Engineer: The target is L-rhamnose mutarotase from Actinomycetes: MRVALHSVLKEGQESGYEREHATVPADLLESLGRAGITNWRIWRSGRHLFHLVDCEDFAATMAALDEDPVNHRWQEFIGAYVDHFETTAGSPVEGSAQMALGEVWELRAQAAQAGGDAG

The starting nanobody is: QVQLQESGGGLVQAGGSLRLSCAASGNTLNILISGWYRQAPGKEREFVAGISVFGGTNYADSVKGRFTISRDNAKNTVYLQMNSLKPEDTAVYYCAVSFNPFVPSSGNVDYWGQGTQVTVSS

Predicted structure:
Amino acid sequence: MRVALHSVLKEGQESGYEREHATVPADLLESLGRAGITNWRIWRSGRHLFHLVDCEDFAATMAALDEDPVNHRWQEFIGAYVDHFETTAGSPVEGSAQMALGEVWELRAQAAQAGGDAG
Amino acid sequence: QVQLQESGGGLVQAGGSLRLSCAASGNTLNILISGWYRQAPGKEREFVAGISVFGGTNYADSVKGRFTISRDNAKNTVYLQMNSLKPEDTAVYYCAVSFNPFVPSSGNVDYWGQGTQVTVSS
């Protein structure tokens, strides 16, 4: 599954956040993989971060990371930079705890349907 | 704004049990982690237990196997079941919440409760 998230940095923490993500610890990469994450991309605009997470089961992944000591150390450290994650009542992605953004449009889905609708 | 109200503290003999409750009100949709900290006289406030909106739990080593954190989403209430209590567990227990989905340090806590006293007599 693919989950889009939106988080907000604390004021003045933008460059520090980017610096700390230039290379994350190798044991963190191993923990993310064990939890079922196959990719995670982060974009920044000002204090706003946009995440795209590829994983098999987002809720199970997050629950596993909650209990992972390597992730705890990383999150305690990086949490000094992050103010909050945005939540949305009625989020369309089950198991996202209202964190997932609603997808507005996907080209490949429309293109695949157009091939079926050409009749 | 989030308001937190603890309850369930009191006096108990060593080996006994207590159940703490923390009811949250206000802007509760943004709460992504809830937890408990405690502070004994003359000591720093320390992490006890946390639970995320995904159900993942975390405990301080000193309480593992004796304390259980749980959440009732319908009531916006978090519970701490405290079994096999020892005099060393005597402290003011604070409910804490974070708008960040990762394990709270004290610096990541967005709102604190007022605290409830737990006293364990020998």
């Amino acid at each position: 599954m693919r989950v889009a998230l939106h988080s907000v940095l604390k004021e003045g923490q933008e460059s520090g956040y980017e610096r700390e993500h230039a290379t994350v610890p190798a044991d963190l990469l191993e923990s993310l993989g064990r939890a079922g994450i196959t990719n995670w991309r982060i974009w920044r605009s000002g204090r706003h971060l946009f995440h795209l997470v590829d994983c098999e089961d987002f809720a199970a992944t997050m629950a596993a990371l909650d209990e992972d000591p390597v992730n705890h150390r990383w999150q305690e450290f990086i949490g000094a930079y992050v103010d909050h994650f945005e939540t949305t009542a009625g989020s369309p992605v089950e198991g996202s705890a209202q964190m997932a953004l609603g997808e507005v449009w996907e080209l490949r889905a429309q293109a695949a349907q157009a091939g079926g609708d050409a009749g | 704004q989030v308001q937190l109200q603890e309850s369930g503290g009191g006096l108990v003999q060593a080996g006994g049990s207590l159940r703490l409750s923390c009811a949250a009100s206000g802007n509760t949709l943004n709460i992504l982690i809830s937890g408990w900290y405690r502070q004994a006289p003359g000591k720093e406030r320390e992490f006890v237990a946390g639970i995320s909106v995904f159900g993942g739990t975390n405990y301080a080593d000193s309480v593992k196997g004796r304390f259980t954190i749980s959440r009732d989403n319908a009531k916006n209430t978090v519970y701490l079941q405290m079994n096999s209590l020892k005099p060393e567990d005597t402290a003011v227990y604070y409910c804490a919440v974070s708008f960040n989905p990762f394990v709270p340090s004290s610096g990541n806590v967005d709102y604190w409760g007022q605290g409830t006293q737990v006293t364990v007599s020998s």

Analyst: Every structure and binding outcome here is predicted from a modelled interface, not measured.

Engineer: Numbering sequentially along each chain, the first nanobody mutant has glycine in place of both Phe99 and Asn100, and tyrosine in place of Val103. Phe99 touches target His84 and pairs backbones with Phe85, Asn100 grazes target Val82, and Val103 meets target His72. What happens?

Analyst: It ranks far lower than the start, with no reliable bound structure. Two glycines may make CDR3 too flexible to pair with the target's strand.

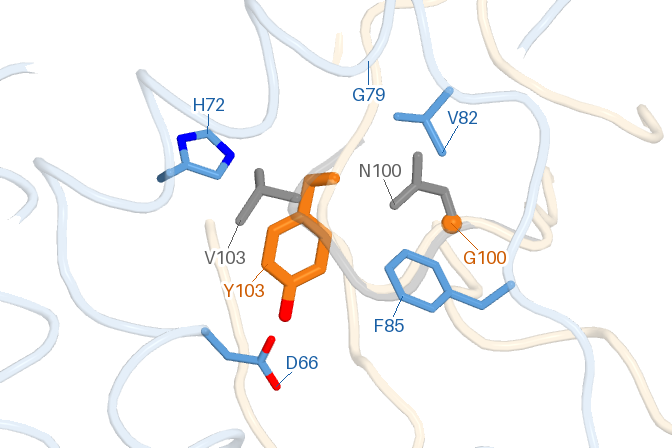
Tyrosine in place of Val103 and glycine in place of Asn100 (old side chains gray, new orange), near target His72, Val82 and Phe85 (blue). Throughout, dashed lines are the polar contacts of just the one model drawn; the discussion ignores those that don't recur across predictions.

Engineer: What about methionine in place of Phe54, phenylalanine in place of Thr57 and aspartate in place of Gly107? Phe54 nestles among target Phe58, Met62 and Met99, Thr57's backbone hydrogen-bonds to target Glu67, and Gly107 skims target Lys10.

Analyst: Predicted binding is much worse, and the placement is uncertain. Methionine may fill that hydrophobic patch less well than a ring.

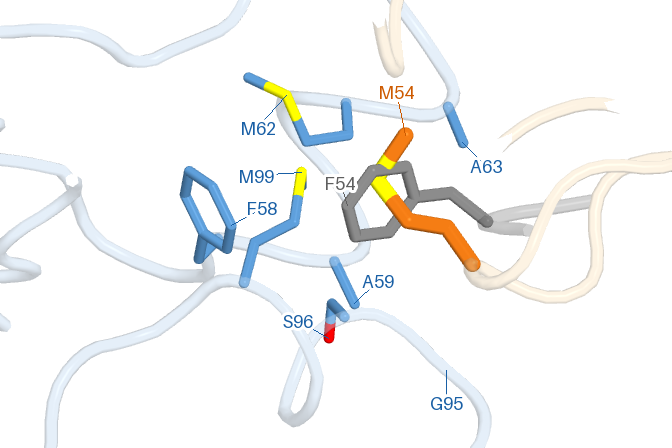
Methionine in place of Phe54, beside target Phe58, Met62 and Met99.

Engineer: And tyrosine in place of Leu29, histidine in place of Asn30 and tryptophan in place of Asn100? Both CDR1 residues hydrogen-bond to target Thr87, Leu29 through its backbone; Asn100 lies by target Val82.

Analyst: This is expected to be a far weaker binder. No dependable complex emerges, so crowding by the rings is only a guess.

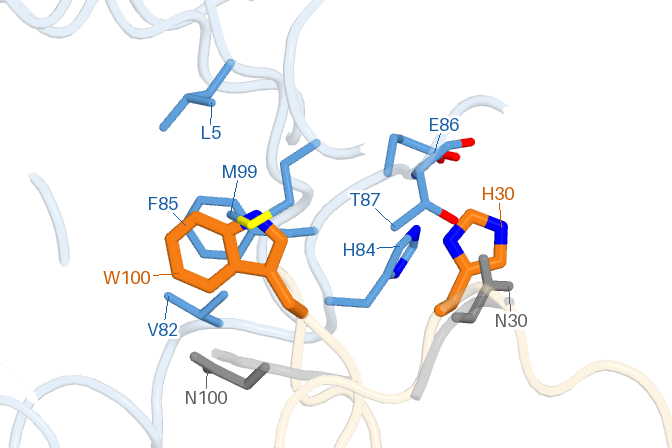
Tryptophan in place of Asn100 and histidine in place of Asn30, overlaid on the parent's pose near target Val82 and Thr87.

Engineer: In CDR3, take arginine in place of Phe99, methionine in place of Pro101 and isoleucine in place of Pro104. Phe99 lies along target His84 and Phe85, Pro101 touches target Phe85 and Met99, and Pro104 has no lasting partner.

Analyst: The mutant ranks higher and becomes the parent. Arg99 keeps the strand contacts and adds a salt bridge to target Asp83, Met101 keeps proline's partners, and Ile104 stays free. Asn100 and Gly56 gain hydrogen bonds to target Val82 and Asp66 respectively, though CDR2 loses some packing. The charge pairing plausibly helps, but its share isn't isolated.

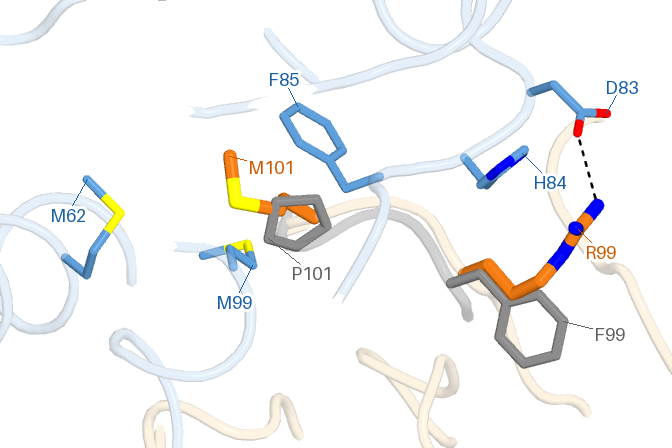
Methionine in place of Pro101 and arginine in place of Phe99, with target Asp83, Phe85 and Met99.

Engineer: How about serine in place of Arg99, the partner of target Asp83, and tryptophan in place of Gly107, near target Lys10?

Analyst: The modelled interaction gets much weaker, without a convincing pose. Serine cannot form the salt bridge, and tryptophan may distort the loop.

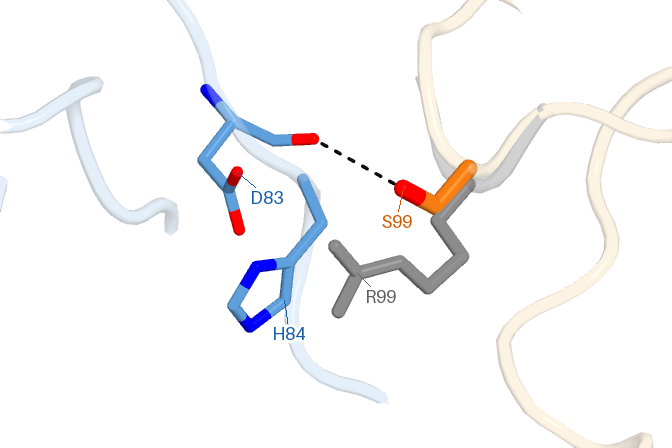
Serine in place of Arg99, beside target Asp83 and His84.

Engineer: Consider lysine in place of Leu29, arginine in place of Phe102 and threonine in place of Val103. On the target, Leu29 touches Thr87 and Ala89; Phe102 touches Leu65, Asp66, Asn71 and Gln75; Val103 touches His72 and Glu76.

Analyst: They are predicted to be very damaging together, leaving the binding mode unresolved. Polar replacements may sacrifice packing against the target's helices.

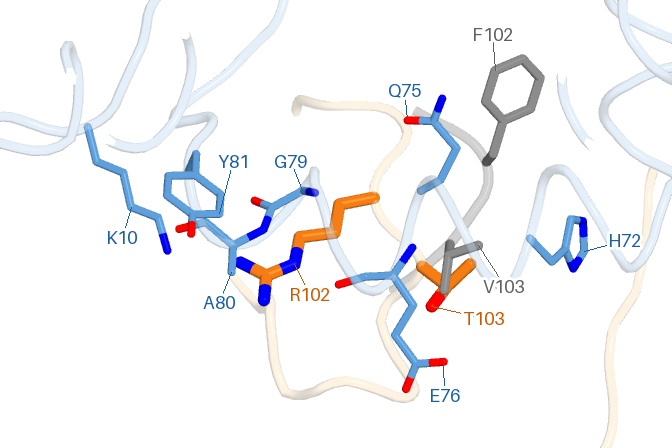
Arginine in place of Phe102 and threonine in place of Val103, overlaid on the parent's pose near target His72, Gln75 and Glu76.

Engineer: What of tyrosine in place of Leu32 and leucine in place of Phe54? Leu32 rests on target Phe85 and Met99, and Phe54 on target Met62, Asp66, Ser96 and Met99.

Analyst: The pair ranks far lower and cannot be placed reliably. Enlarging one side chain and shrinking the other may spoil the fit around target Met99.

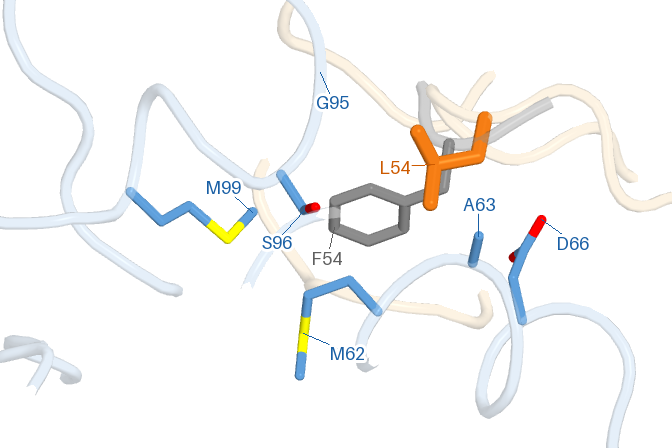
Leucine in place of Phe54, near target Met62, Ser96 and Met99.

Engineer: Suppose leucine in place of Phe54 comes with isoleucine in place of both Gly55 and Asn58. Gly55 brushes target Asp66, while Asn58 has no steady contact.

Analyst: This is predicted to bind much worse, with no clear pose. Losing the ring is a shared suspect, though branching at position 55 could also strain CDR2.

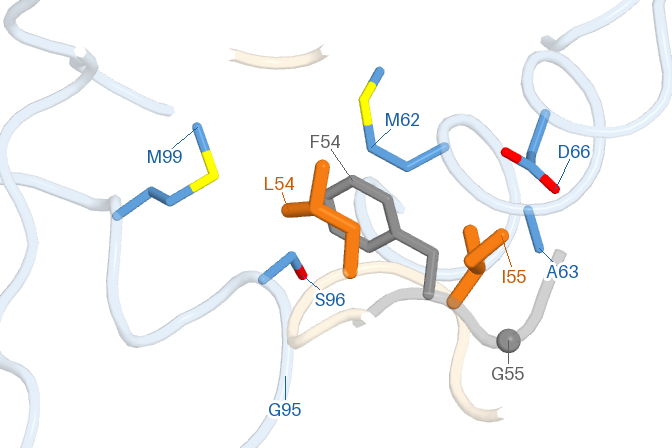
Leucine in place of Phe54 and isoleucine in place of Gly55, near target Met62 and Asp66.

Engineer: And threonine in place of Leu32, serine in place of Gly55 and arginine in place of Phe102? Their target neighbours include Phe85, Asp66 and Leu65, respectively.

Analyst: A much weaker binder is expected, its orientation unsettled. Both Arg102 mutants fare badly, suggesting a preference for hydrophobic bulk there, though neither isolates it.

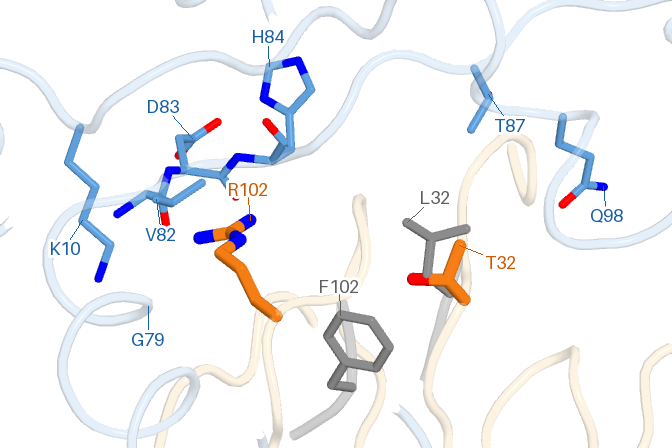
Arginine in place of Phe102 and threonine in place of Leu32, overlaid on the parent's pose with target Val82, His84 and Thr87.

Engineer: Next is tyrosine in place of Arg99 and methionine in place of Asn100. Arg99 pairs with target Asp83, and Asn100 hydrogen-bonds to the target backbone at Gly79 and Val82.

Analyst: It ranks far below the parent and yields no trustworthy complex. Tyrosine lacks the charge and methionine the amide, so both polar links are probably lost.

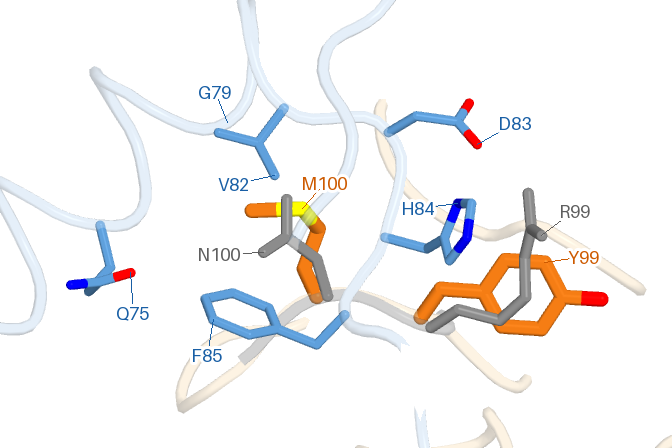
Methionine in place of Asn100 and tyrosine in place of Arg99, with target Gly79, Val82 and Asp83.

Engineer: What about asparagine in place of Gly55 and phenylalanine in place of Gly56? Gly55 grazes target Asp66, and Gly56's backbone hydrogen-bonds to it.

Analyst: The combination is predicted to be severely damaging, with no settled placement. This turn may need glycine's small size and backbone freedom.

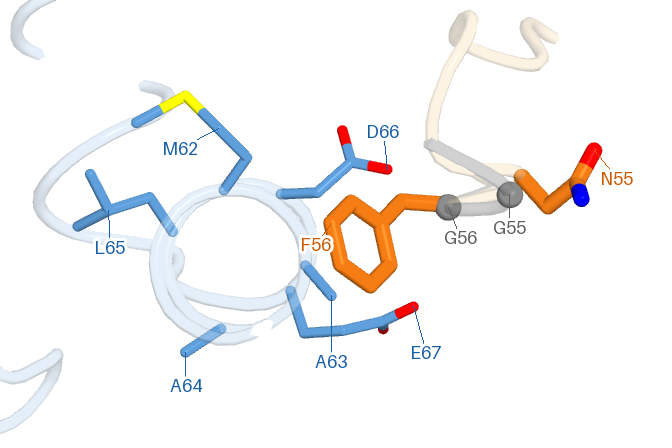
Phenylalanine in place of Gly56 and asparagine in place of Gly55, overlaid on the parent's pose near target Ala63, Asp66 and Glu67.

Engineer: Take tyrosine in place of Asn30, tryptophan in place of Phe54 and histidine in place of Arg99. Their target partners include Thr87, Met62 and Asp83, respectively.

Analyst: The modelled interaction weakens sharply, and its contacts are unreliable. Histidine, mostly uncharged, probably replaces arginine's salt bridge poorly, but the larger rings could matter too.

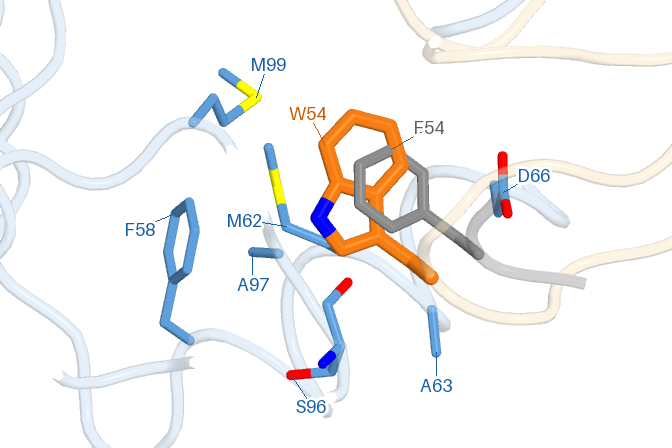
Tryptophan in place of Phe54, among target Phe58, Met62 and Met99.

Engineer: How about arginine in place of Leu29, which touches target Thr87 and Ala89, and isoleucine in place of Val109, which has no steady partner?

Analyst: This mutant is predicted to bind better and becomes the parent. Arg29 rests on target Ala89, while Ile109 stays out of steady contact. Phe54 trades target Asp66 for target Phe58, Ala59 and Ala63, and Phe102 loses target Asn71. Better seating of CDR2 may contribute; the mutated residues' own contacts don't explain the gain.

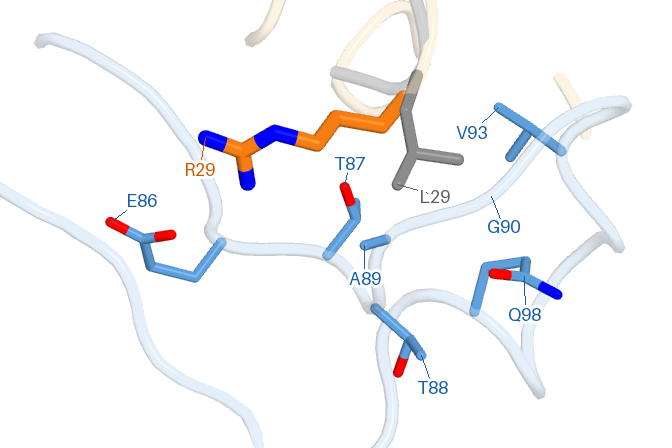
Arginine in place of Leu29, near target Thr87, Ala89 and Gln98.

Engineer: Consider phenylalanine in place of both Ser52 and Met101, with serine in place of Asn58. Ser52 and Asn58 now both hydrogen-bond to target Asp66, and Met101 touches target Phe85 and Met99.

Analyst: That ranks much lower, lacking a credible bound arrangement. Position 52 loses its hydroxyl, and either ring might be too bulky.

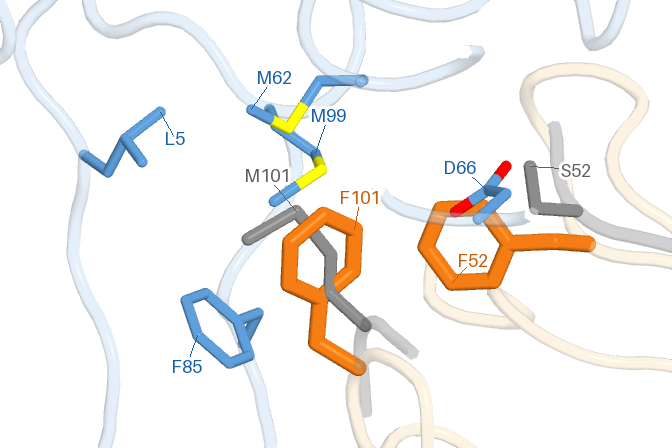
Phenylalanine in place of both Met101 and Ser52, near target Asp66, Phe85 and Met99.

Engineer: And tyrosine in place of Arg29, glycine in place of Asn100 and arginine in place of Ser105? Arg29 touches target Ala89, Asn100 bonds to target Val82's backbone, and Ser105 skims target Glu76.

Analyst: It is expected to be a far weaker binder. The backbones of Tyr29 and Arg105 hydrogen-bond to target Thr87 and Glu76 respectively, but Gly100 has no steady contact and Leu32 leaves target Phe85. Those losses may outweigh the new bonds.

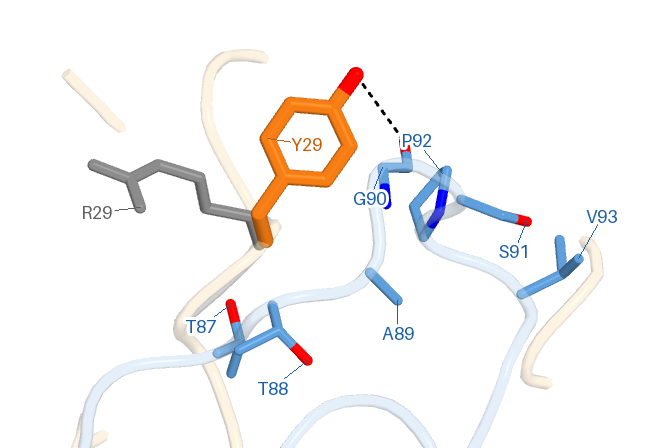
Tyrosine in place of Arg29, beside target Thr87, Thr88 and Ala89.

Engineer: What of glutamine in place of Arg29, tryptophan in place of Phe54 and methionine in place of Phe102? Arg29 meets target Ala89, Phe54 fills the hydrophobic patch, and Phe102 covers target Met62, Leu65, Asp66 and Gln75.

Analyst: The mutant ranks lower. Trp54 still occupies the patch and hydrogen-bonds to target Gly95's backbone, but Gln29 only grazes target Thr87, and Met102 keeps just target Gln75. Lost packing seems a likelier cause than the tryptophan.

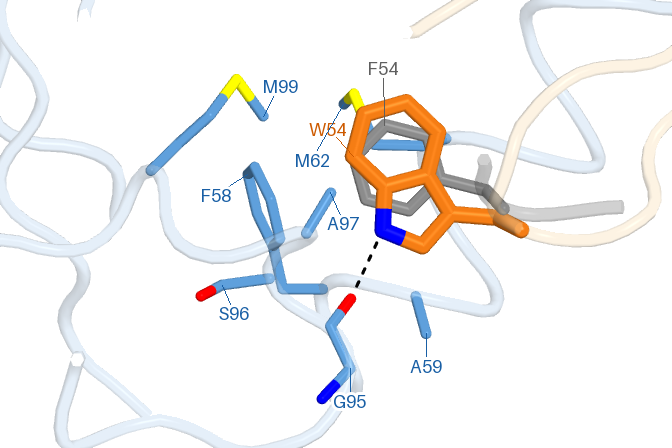
Tryptophan in place of Phe54, with target Phe58, Met62 and Gly95.

Engineer: Take valine in place of Asn30 and aspartate in place of Gly56. Asn30 hydrogen-bonds to target Thr87, and Gly56 now brushes target Ala63, Asp66 and Glu67.

Analyst: Predicted binding is far worse, with no dependable pose. The aspartate may be repelled by those two acidic neighbours.

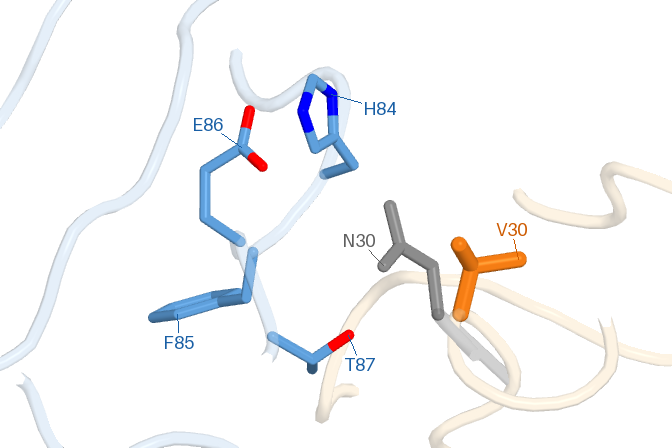
Valine in place of Asn30, overlaid on the parent's pose near target His84 and Thr87.

Engineer: Suppose valine in place of Asn30, the partner of target Thr87, comes with phenylalanine in place of Asn58, which bonds to target Asp66's backbone.

Analyst: The pair is predicted to be advantageous and is kept. Val30 only skims target Thr87, while the binder's Phe58 lies against target Asp66 and His72. Arg29 gains target Thr88 and Gln98, and Val53 regains target Ala97. Added packing plausibly outweighs two lost hydrogen bonds. This also points to Asp56 as the previous mutant's likely problem.

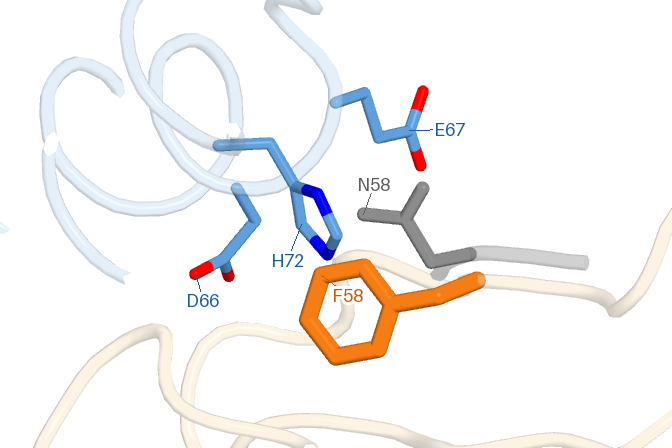
Phenylalanine in place of Asn58, beside target Asp66, Glu67 and His72.

Engineer: Which design is best overall?

Analyst: The one carrying Arg29, Val30, Phe58, Arg99, Met101, Ile104 and Ile109. It ranks far higher than the start, with moderate confidence in its predicted interface: QVQLQESGGGLVQAGGSLRLSCAASGNTRVILISGWYRQAPGKEREFVAGISVFGGTFYADSVKGRFTISRDNAKNTVYLQMNSLKPEDTAVYYCAVSRNMFVISSGNIDYWGQGTQVTVSS

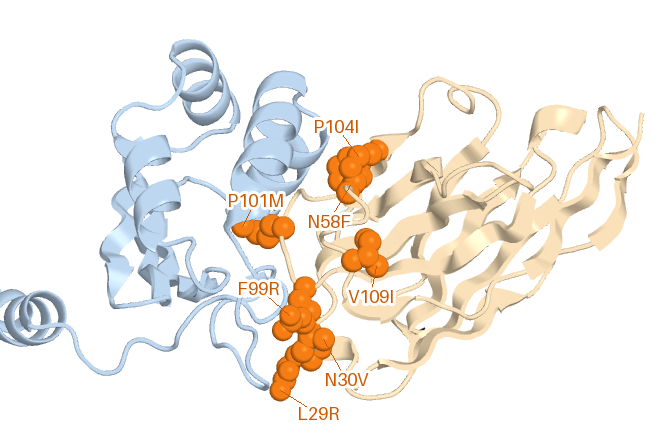
The final complex, target pale blue and binder pale orange, with side chains that differ from the start as orange spheres.

Engineer: What does this target want from a binder?

Analyst: The predictions favor CDR3 pairing backbones with target Phe85, supported by arginine at 99 for target Asp83 and an amide at 100 for target Val82. They favor hydrophobic side chains at binder 32 and 101 against target Phe85 and Met99. They also favor aromatic rings at binder 54, 58 and 102, facing target Met62, His72 and Leu65 respectively. Binder Ser52 supplies a small hydrogen-bonding partner for target Asp66, and the long Arg29 lies along the target's Thr87 loop.

They disfavor bulk at binder 52, replacing the glycines at 55 and 56, removing the charge at 99 or the amide at 100, and giving up the rings at 54 or 102. Because the mutations come in groups, each preference remains an inference.